Engineer: The target is a nucleotidyltransferase domain-containing protein from Nitrospirota.

Target sequence: MQITKIDLRKYKKYWKEEALRSEVKKEKLRKDALKTAERLKDILIKNFSVKKIVIFGSVLQKGDFDENSDIDLAVEGLPKNAFFTALARLIMESPFEVDLKPIEDTSDLLRKRISQGKILYEKRNDS

Starting binder sequence: MTEKEEKFKMLGSQVFYLAVVLKRYRRLIANKENYKPIQIERSKKRLEEAAKITRKYVMENRDIYNEMPGTKGFLQYLMKELAKIPDVKYEPIN

Predicted complex (target, then binder):
């Protein structure tokens, strides 16, 4: 049983078109996630009196963010006993998966990833 | 805040988080057609971890748990609701 050249060309065209739609869709998701992260930042500032918020990870890299990706946030100044309430509030307001990391309790490897992120808020510079 | 007051807030926070992730997972499986399988699987894992974290804290702080009858009752309700969901791994919390 052999696949004809017409069948292979049609198959290649289909995969090329799907790959292009995938890249456009991923970039839209990334932009929507960044917009969502701004709302999550506002929730943290208003309701939890945090000192610093950093966004990091795949959301900052074109092509790396997709429907399986998390919005990765690091926070400074969030008390341990408020952490799960804060995370719950962010999850409630986000169509994307959210991961929240306390900067005070991160490993050296995670701290490096956070240092390569983007500062969304820092109280000392904004107050 | 006393050490006891901090533990009260921590357990309350964990039970609230468990409720939120349980509600989210239910919504995802009830609207399965709107989500990719990996999104549903990640939500399930988050629910399982939330239940595990809460159980561990209760086991380590039995005195605190027994002093919070409202939180205890709500957690017991959540565990009954969790038991109705197929294929979610959890251990009971007494």
């Amino acid at each position: 049983m052999q696949i004809t050249k017409i069948d292979l060309r049609k198959y290649k065209k289909y995969w090329k078109e799907e790959a292009l739609r995938s890249e456009v869709k991923k970039e839209k998701l990334r932009k929507d996630a960044l917009k969502t992260a701004e709302r999550l930042k506002d929730i943290l500032i208003k309701n939890f009196s945090v000192k610093k918020i950093v966004i990091f990870g795949s959301v900052l890299q074109k092509g790396d963010f997709d429907e399986n990706s998390d919005i990765d946030l690091a926070v400074e100044g969030l008390p341990k006993n408020a952490f799960f309430t804060a995370l719950a509030r962010l999850i409630m307001e986000s169509p994307f998966e959210v991961d929240l990391k306390p900067i005070e309790d991160t490993s050296d490897l995670l701290r490096k990833r956070i240092s390569q992120g983007k500062i969304l808020y820092e109280k000392r510079n904004d107050s | 805040m006393t050490e006891k007051e901090e533990k009260f807030k921590m357990l309350g926070s964990q039970v609230f988080y468990l409720a939120v992730v349980l509600k989210r997972y239910r919504r995802l499986i009830a609207n399965k057609e709107n989500y990719k399988p990996i999104q549903i699987e990640r939500s399930k894992k988050r629910l399982e971890e939330a239940a595990k974290i809460t159980r561990k804290y209760v086991m380590e702080n039995r005195d605190i748990y027994n002093e919070m009858p409202g939180t205890k009752g709500f957690l017991q309700y959540l565990m009954k609701e969790l038991a109705k969901i197929p294929d979610v791994k959890y251990e009971p919390i007494n």

Analyst: All structures and binding effects discussed here are computed rather than measured.

Engineer: What does p.Glu6Leu/p.Tyr17Trp, in the binder's first helix, do?

Analyst: It gives a large predicted loss, so the starting design stays. Binder Glu6 only grazes target Asn81, whereas Tyr17 lies against the target's helical residues Phe84, Leu87, Ala88 and Ile91. The mutant has no reliable modelled placement. Tryptophan may be too bulky for that patch, but the two substitutions cannot be judged separately.

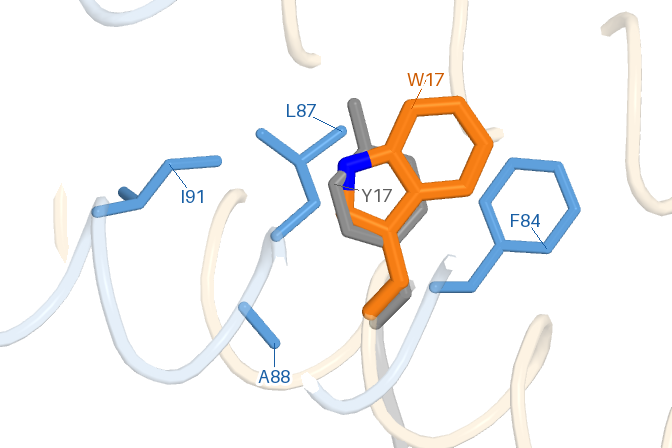
Binder p.Tyr17Trp beside target Phe84, Leu87, Ala88 and Ile91, with the old side chain gray, the new one orange and target residues blue. These views use one predicted model apiece and draw its polar contacts as dashes; the description keeps to bonds found in a majority of the models.

Engineer: And p.Glu6Ile/p.Phe16Tyr, in the same helix?

Analyst: That pair is expected to reduce affinity greatly and is dropped. Binder Phe16 originally rests on target Thr85 and Ala88, and the mutant's binding position is uncertain. Burying tyrosine's hydroxyl without a partner could be costly, though isoleucine at position 6 may also contribute.

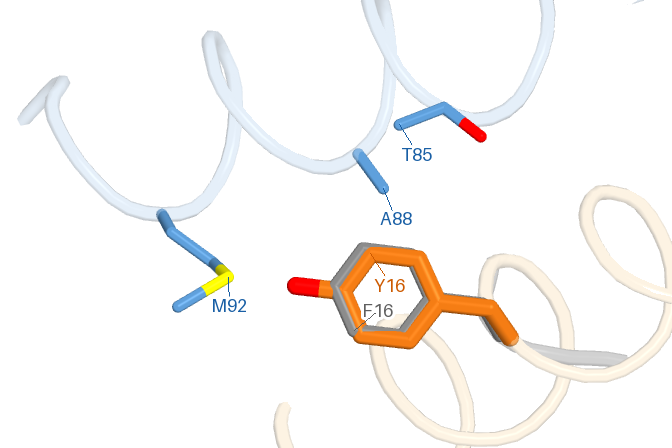
Binder p.Phe16Tyr with target Thr85, Ala88 and Met92.

Engineer: What about p.Val20Tyr, one turn further along?

Analyst: A large predicted loss, so valine stays. Binder Val20 fits against target Ala88 and Met92, while tyrosine leaves no convincing complex. A small hydrophobic side chain lets helices approach closely, and a large ring probably lacks room.

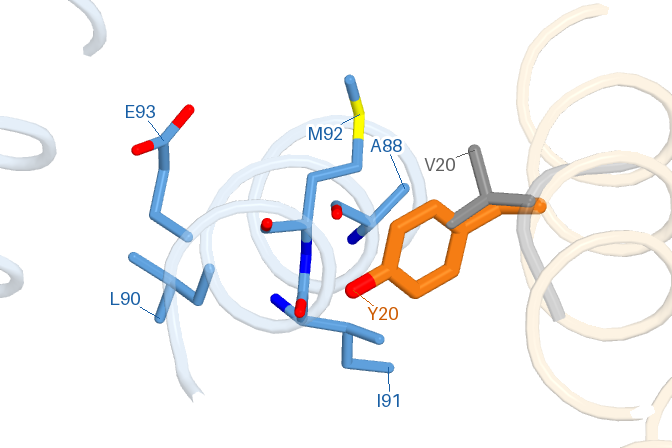
Binder p.Val20Tyr laid onto the earlier design's pose, near target Ala88, Ile91 and Met92.

Engineer: How does p.Glu6Ser/p.Arg42Lys, spanning the first and second helices, fare?

Analyst: It brings a large predicted gain and becomes the best design so far, carrying both substitutions forward. Binder Ser6 hydrogen-bonds to target Asn81, which glutamate hardly reached. Lys42 preserves arginine's hydrogen bond to the target's Asn68 backbone and its salt bridge to Asp70. The new serine bond is a plausible cause, but neither substitution is isolated.

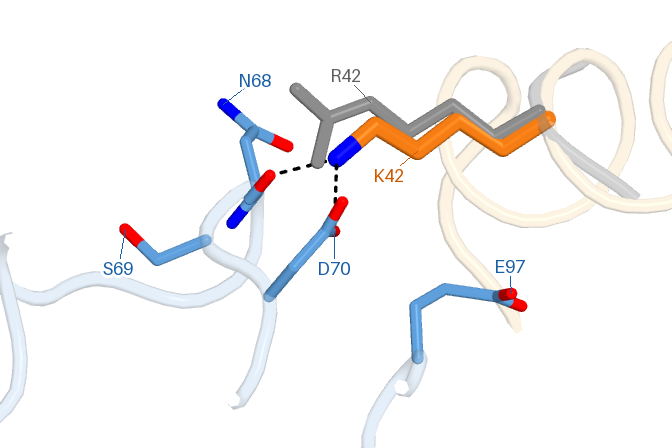
Binder p.Arg42Lys with target Asn68, Ser69, Asp70 and Glu97.

Engineer: On that background, what follows from p.Arg24Glu in the first helix?

Analyst: Affinity is expected to fall sharply, so arginine is retained. Binder Arg24 touches target Ile91, hydrogen-bonds to the backbones of Ile91 and Ser94, and forms a salt bridge with Glu97. The mutant cannot be placed reliably. Glutamate cannot donate those hydrogen bonds and would likely repel Glu97.

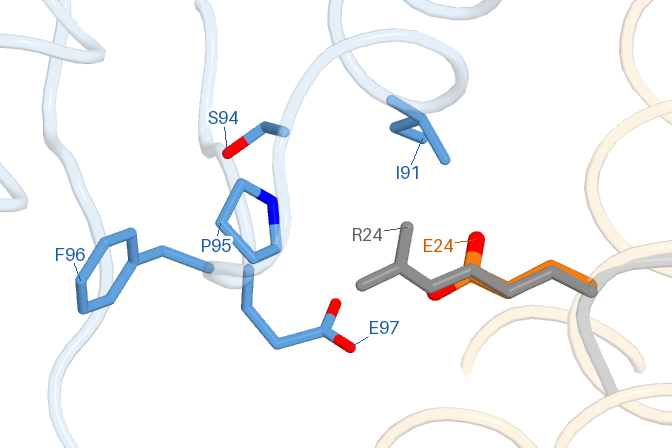
Binder p.Arg24Glu laid onto the earlier design's pose, near target Ile91, Ser94 and Glu97.

Engineer: And p.Ser13Phe, midway along that helix?

Analyst: The predicted loss is large, and serine stays. Binder Ser13 hydrogen-bonds to target Thr85 and to the backbones of Phe84 and Thr85. With phenylalanine, no dependable arrangement emerges, probably because it removes the hydroxyl and forces a ring into a tight space.

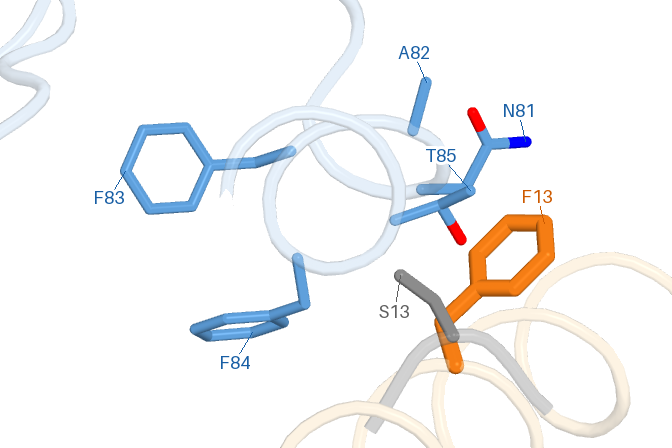
Binder p.Ser13Phe with target Asn81, Phe84 and Thr85.

Engineer: What does p.Ile38His do in the second helix?

Analyst: Predicted affinity is about unchanged, so isoleucine is kept. Binder Ile38 leans on target loop residue Asn68. Histidine keeps that contact and adds hydrogen bonds to the Asn68 backbone and target Asp70, while binder Lys42 gains contact with target Glu97. However, binder Arg24 and Lys42 lose their hydrogen bonds to the target backbone, which may cancel the benefit.

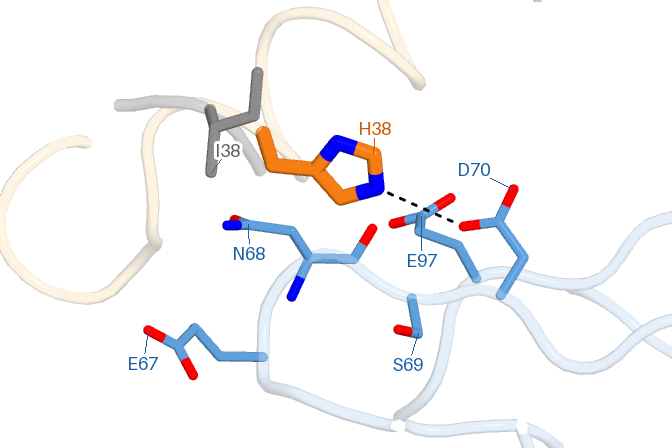
Binder p.Ile38His with target Glu67, Asn68 and Asp70.

Engineer: How about p.Lys42Ala, a turn away?

Analyst: It is expected to reduce affinity greatly and is set aside. Alanine can neither reach the target's Asn68 backbone nor pair with Asp70, and the modelled complex becomes uncertain. Since lysine and arginine both make those contacts, a long, positive side chain appears important here.

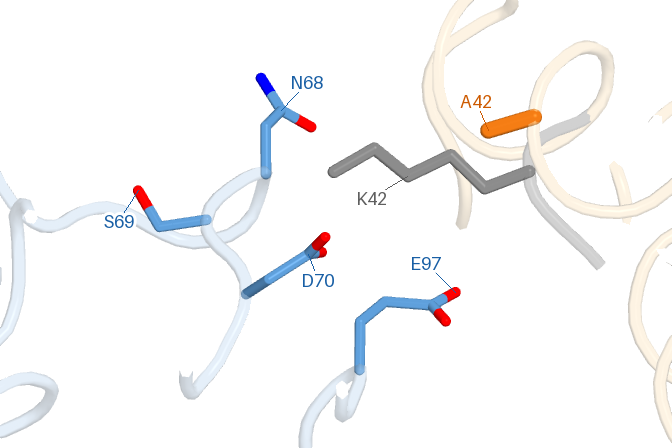
Binder p.Lys42Ala with target Asn68, Asp70 and Glu97.

Engineer: What happens with p.Phe16Ser/p.Ile38Gln, one in each of those helices?

Analyst: A large loss is predicted, and neither is adopted. In the best design so far, binder Phe16 covers target Thr85, Ala88 and Arg89, and Ile38 meets target Asn68. The mutant has no trustworthy placement. Serine would give up the ring's broad packing surface, a likely cost, though glutamine's share is unknown.

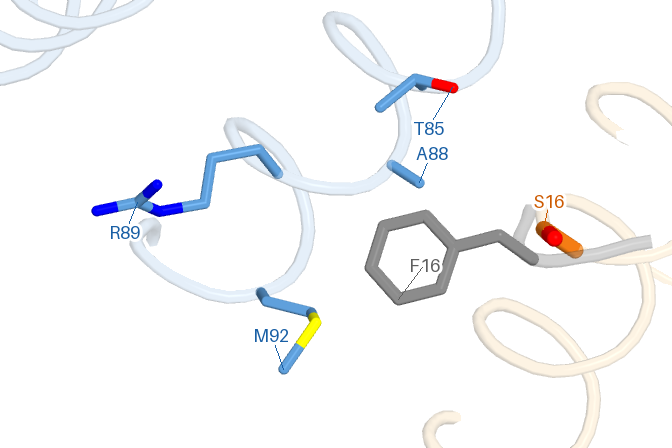
Binder p.Phe16Ser with target Thr85, Ala88, Arg89 and Met92.

Engineer: And p.Val21Glu/p.Arg46Glu, again one per helix?

Analyst: This mutant shows a large predicted loss and is discarded. Binder Val21 only brushes target Ile91. Binder Arg46 lies along Ile91, forms a salt bridge with target Glu97 and hydrogen-bonds to the backbone of Val98, in a target strand. No clear binding position remains. Negative charge near Glu97 and hydrophobic Ile91 is plausibly unfavorable, but either substitution could be responsible.

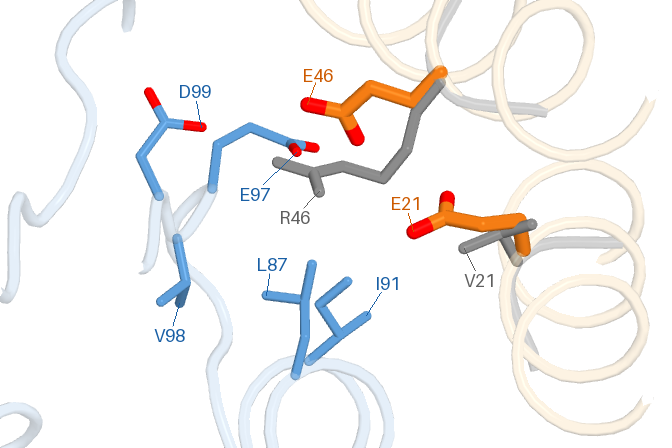
Binder p.Val21Glu/p.Arg46Glu laid onto the earlier design's pose, near target Ile91, Glu97 and Val98.

Engineer: What about p.Gln14Arg/p.Arg46Leu, across the same helices?

Analyst: Expected affinity drops steeply, so both are left behind. Binder Arg14 contacts target Phe84 as glutamine did, although binder Met10 loses its contact with that ring. Leu46 merely skims target Ile91 and lacks the bonds to Glu97 and Val98. Those missing polar links suggest an explanation, without clearing Arg14.

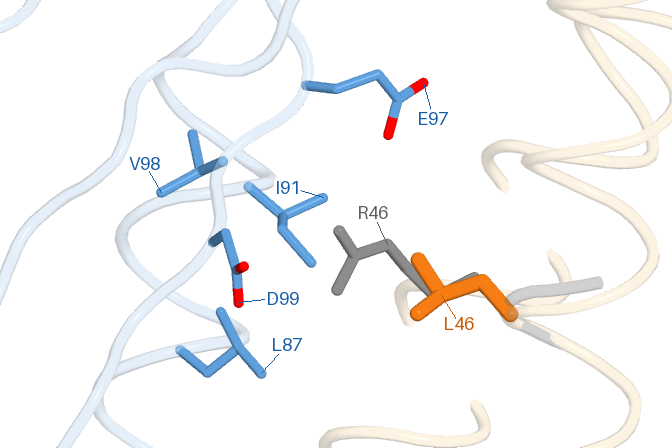
Binder p.Arg46Leu with target Ile91, Glu97 and Val98.

Engineer: What does p.Lys36Thr do, in the loop between those helices?

Analyst: It is expected to enhance affinity greatly, and this mutant becomes the best design so far. Binder Lys36 touches target Glu67 and forms a salt bridge with it. Threonine gives up the bridge, keeps the contact and hydrogen-bonds to target Asn68. Binder Gln39 also gains a hydrogen bond to the Glu67 backbone. The shorter side chain may let the loops fit together better, outweighing the lost charge pair.

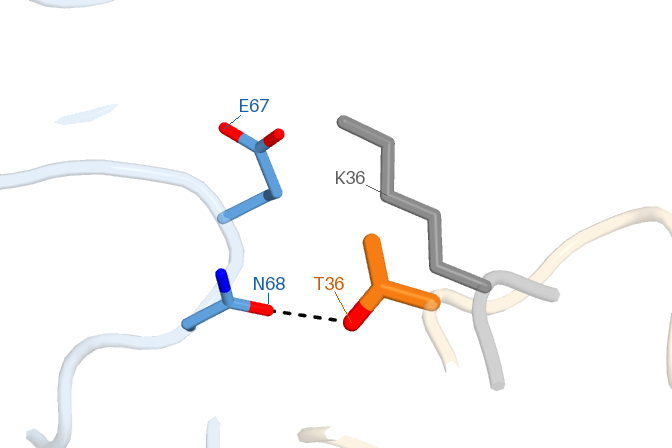
Binder p.Lys36Thr with target Glu67 and Asn68.

Engineer: With Thr36 in place, how does p.Phe8Lys in the first helix compare?

Analyst: The prediction is essentially neutral, and phenylalanine remains. Neither side chain makes a lasting contact with the target, which probably explains why such different chemistry matters so little.

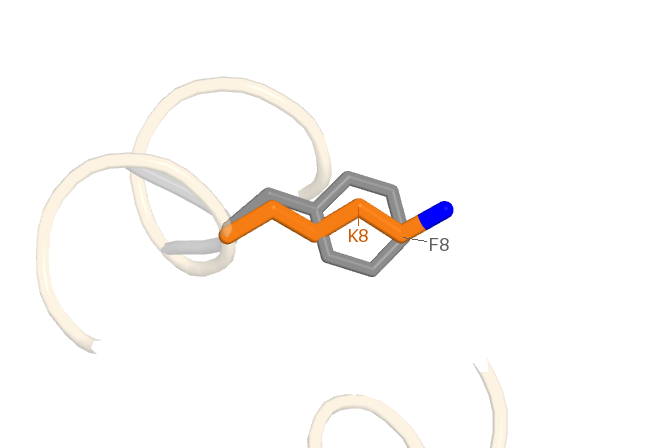
Binder p.Phe8Lys, with no target residue close enough to be drawn.

Engineer: And p.Gln14Leu/p.Asn31Gln, in the first helix and the following loop?

Analyst: Little change in affinity is expected, so neither is taken forward. Binder Leu14 meets target Phe84 as glutamine did, and position 31 has no steady target contact either way. Binder Met10 loses its contact with Phe84, and Ser13 its bond to that residue's backbone. The contacts do not explain why these losses are tolerated.

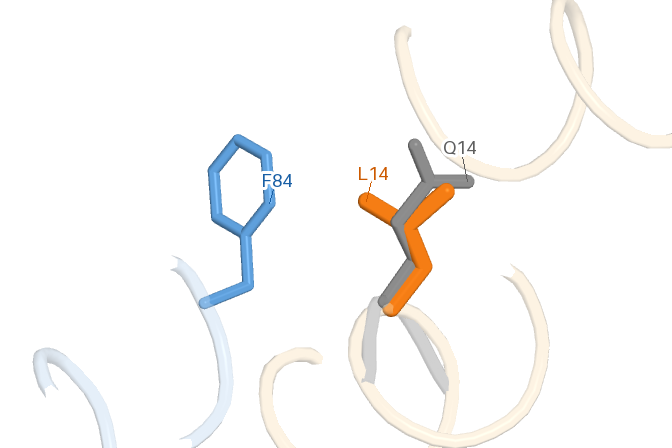
Binder p.Gln14Leu with target Phe84.

Engineer: What is the effect of p.Arg46Val alone, in the second helix?

Analyst: A large predicted loss, so arginine stays. Valine is too short and nonpolar to reproduce its links to target Glu97 and Val98, and the binder's placement becomes unreliable. This isolates position 46 and suggests that losing arginine also hurt the paired mutants carrying glutamate or leucine there.

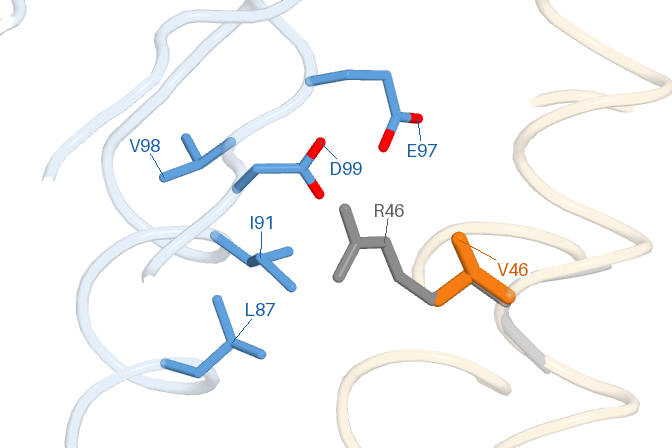
Binder p.Arg46Val laid onto the earlier design's pose, near target Ile91, Glu97 and Val98.

Engineer: And p.Phe16Arg, in the first helix?

Analyst: It is expected to reduce affinity greatly and is not kept. Where binder Phe16 spans target Thr85, Ala88 and Arg89, arginine only grazes Thr85. Binder Ser13 also loses its hydrogen bonds to target Phe84 and Thr85. Together with the tyrosine and serine mutants, this suggests that a nonpolar ring helps seat the helix.

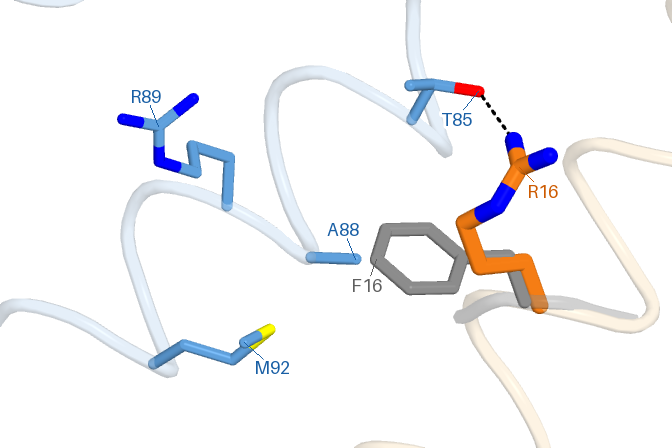
Binder p.Phe16Arg with target Thr85, Ala88, Arg89 and Met92.

Engineer: Which design is best overall?

Analyst: The one carrying p.Glu6Ser/p.Lys36Thr/p.Arg42Lys, with a large predicted gain over the start and a confidently modelled interface.

Final binder sequence: MTEKESKFKMLGSQVFYLAVVLKRYRRLIANKENYTPIQIEKSKKRLEEAAKITRKYVMENRDIYNEMPGTKGFLQYLMKELAKIPDVKYEPIN

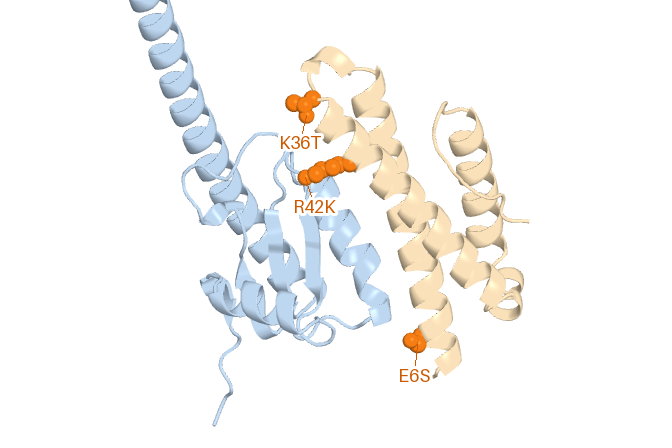
The whole final complex, with the target pale blue, the binder pale orange, and binder Ser6, Thr36 and Lys42 as orange spheres.

Engineer: What does this target want from a binder?

Analyst: Along the target's helical face, from Asn81 to Met92, the predictions favor a closely fitted binder helix: a small hydrogen-bonding Ser13, a nonpolar aromatic Phe16 and a compact hydrophobic Val20. Tyr17 adds packing and Ser6 a hydrogen bond, though the preference for each rests on paired substitutions.

Around target Asp70 and Glu97, they favor long, positive side chains. Binder Arg24, Lys42 and Arg46 each combine a salt bridge with hydrogen bonding to the target backbone. Beside target Glu67 and Asn68, however, a short, polar threonine at binder position 36 is preferred to lysine.

The predictions argue against bulky rings at binder positions 13 and 20, against replacing Phe16 with a charged residue, and against removing or reversing the positive charge at 24, 42 or 46. Positions 8, 14, 31 and 38 each tolerate an alternative without clear benefit, and added hydrogen bonds seem to help only when the existing ones survive.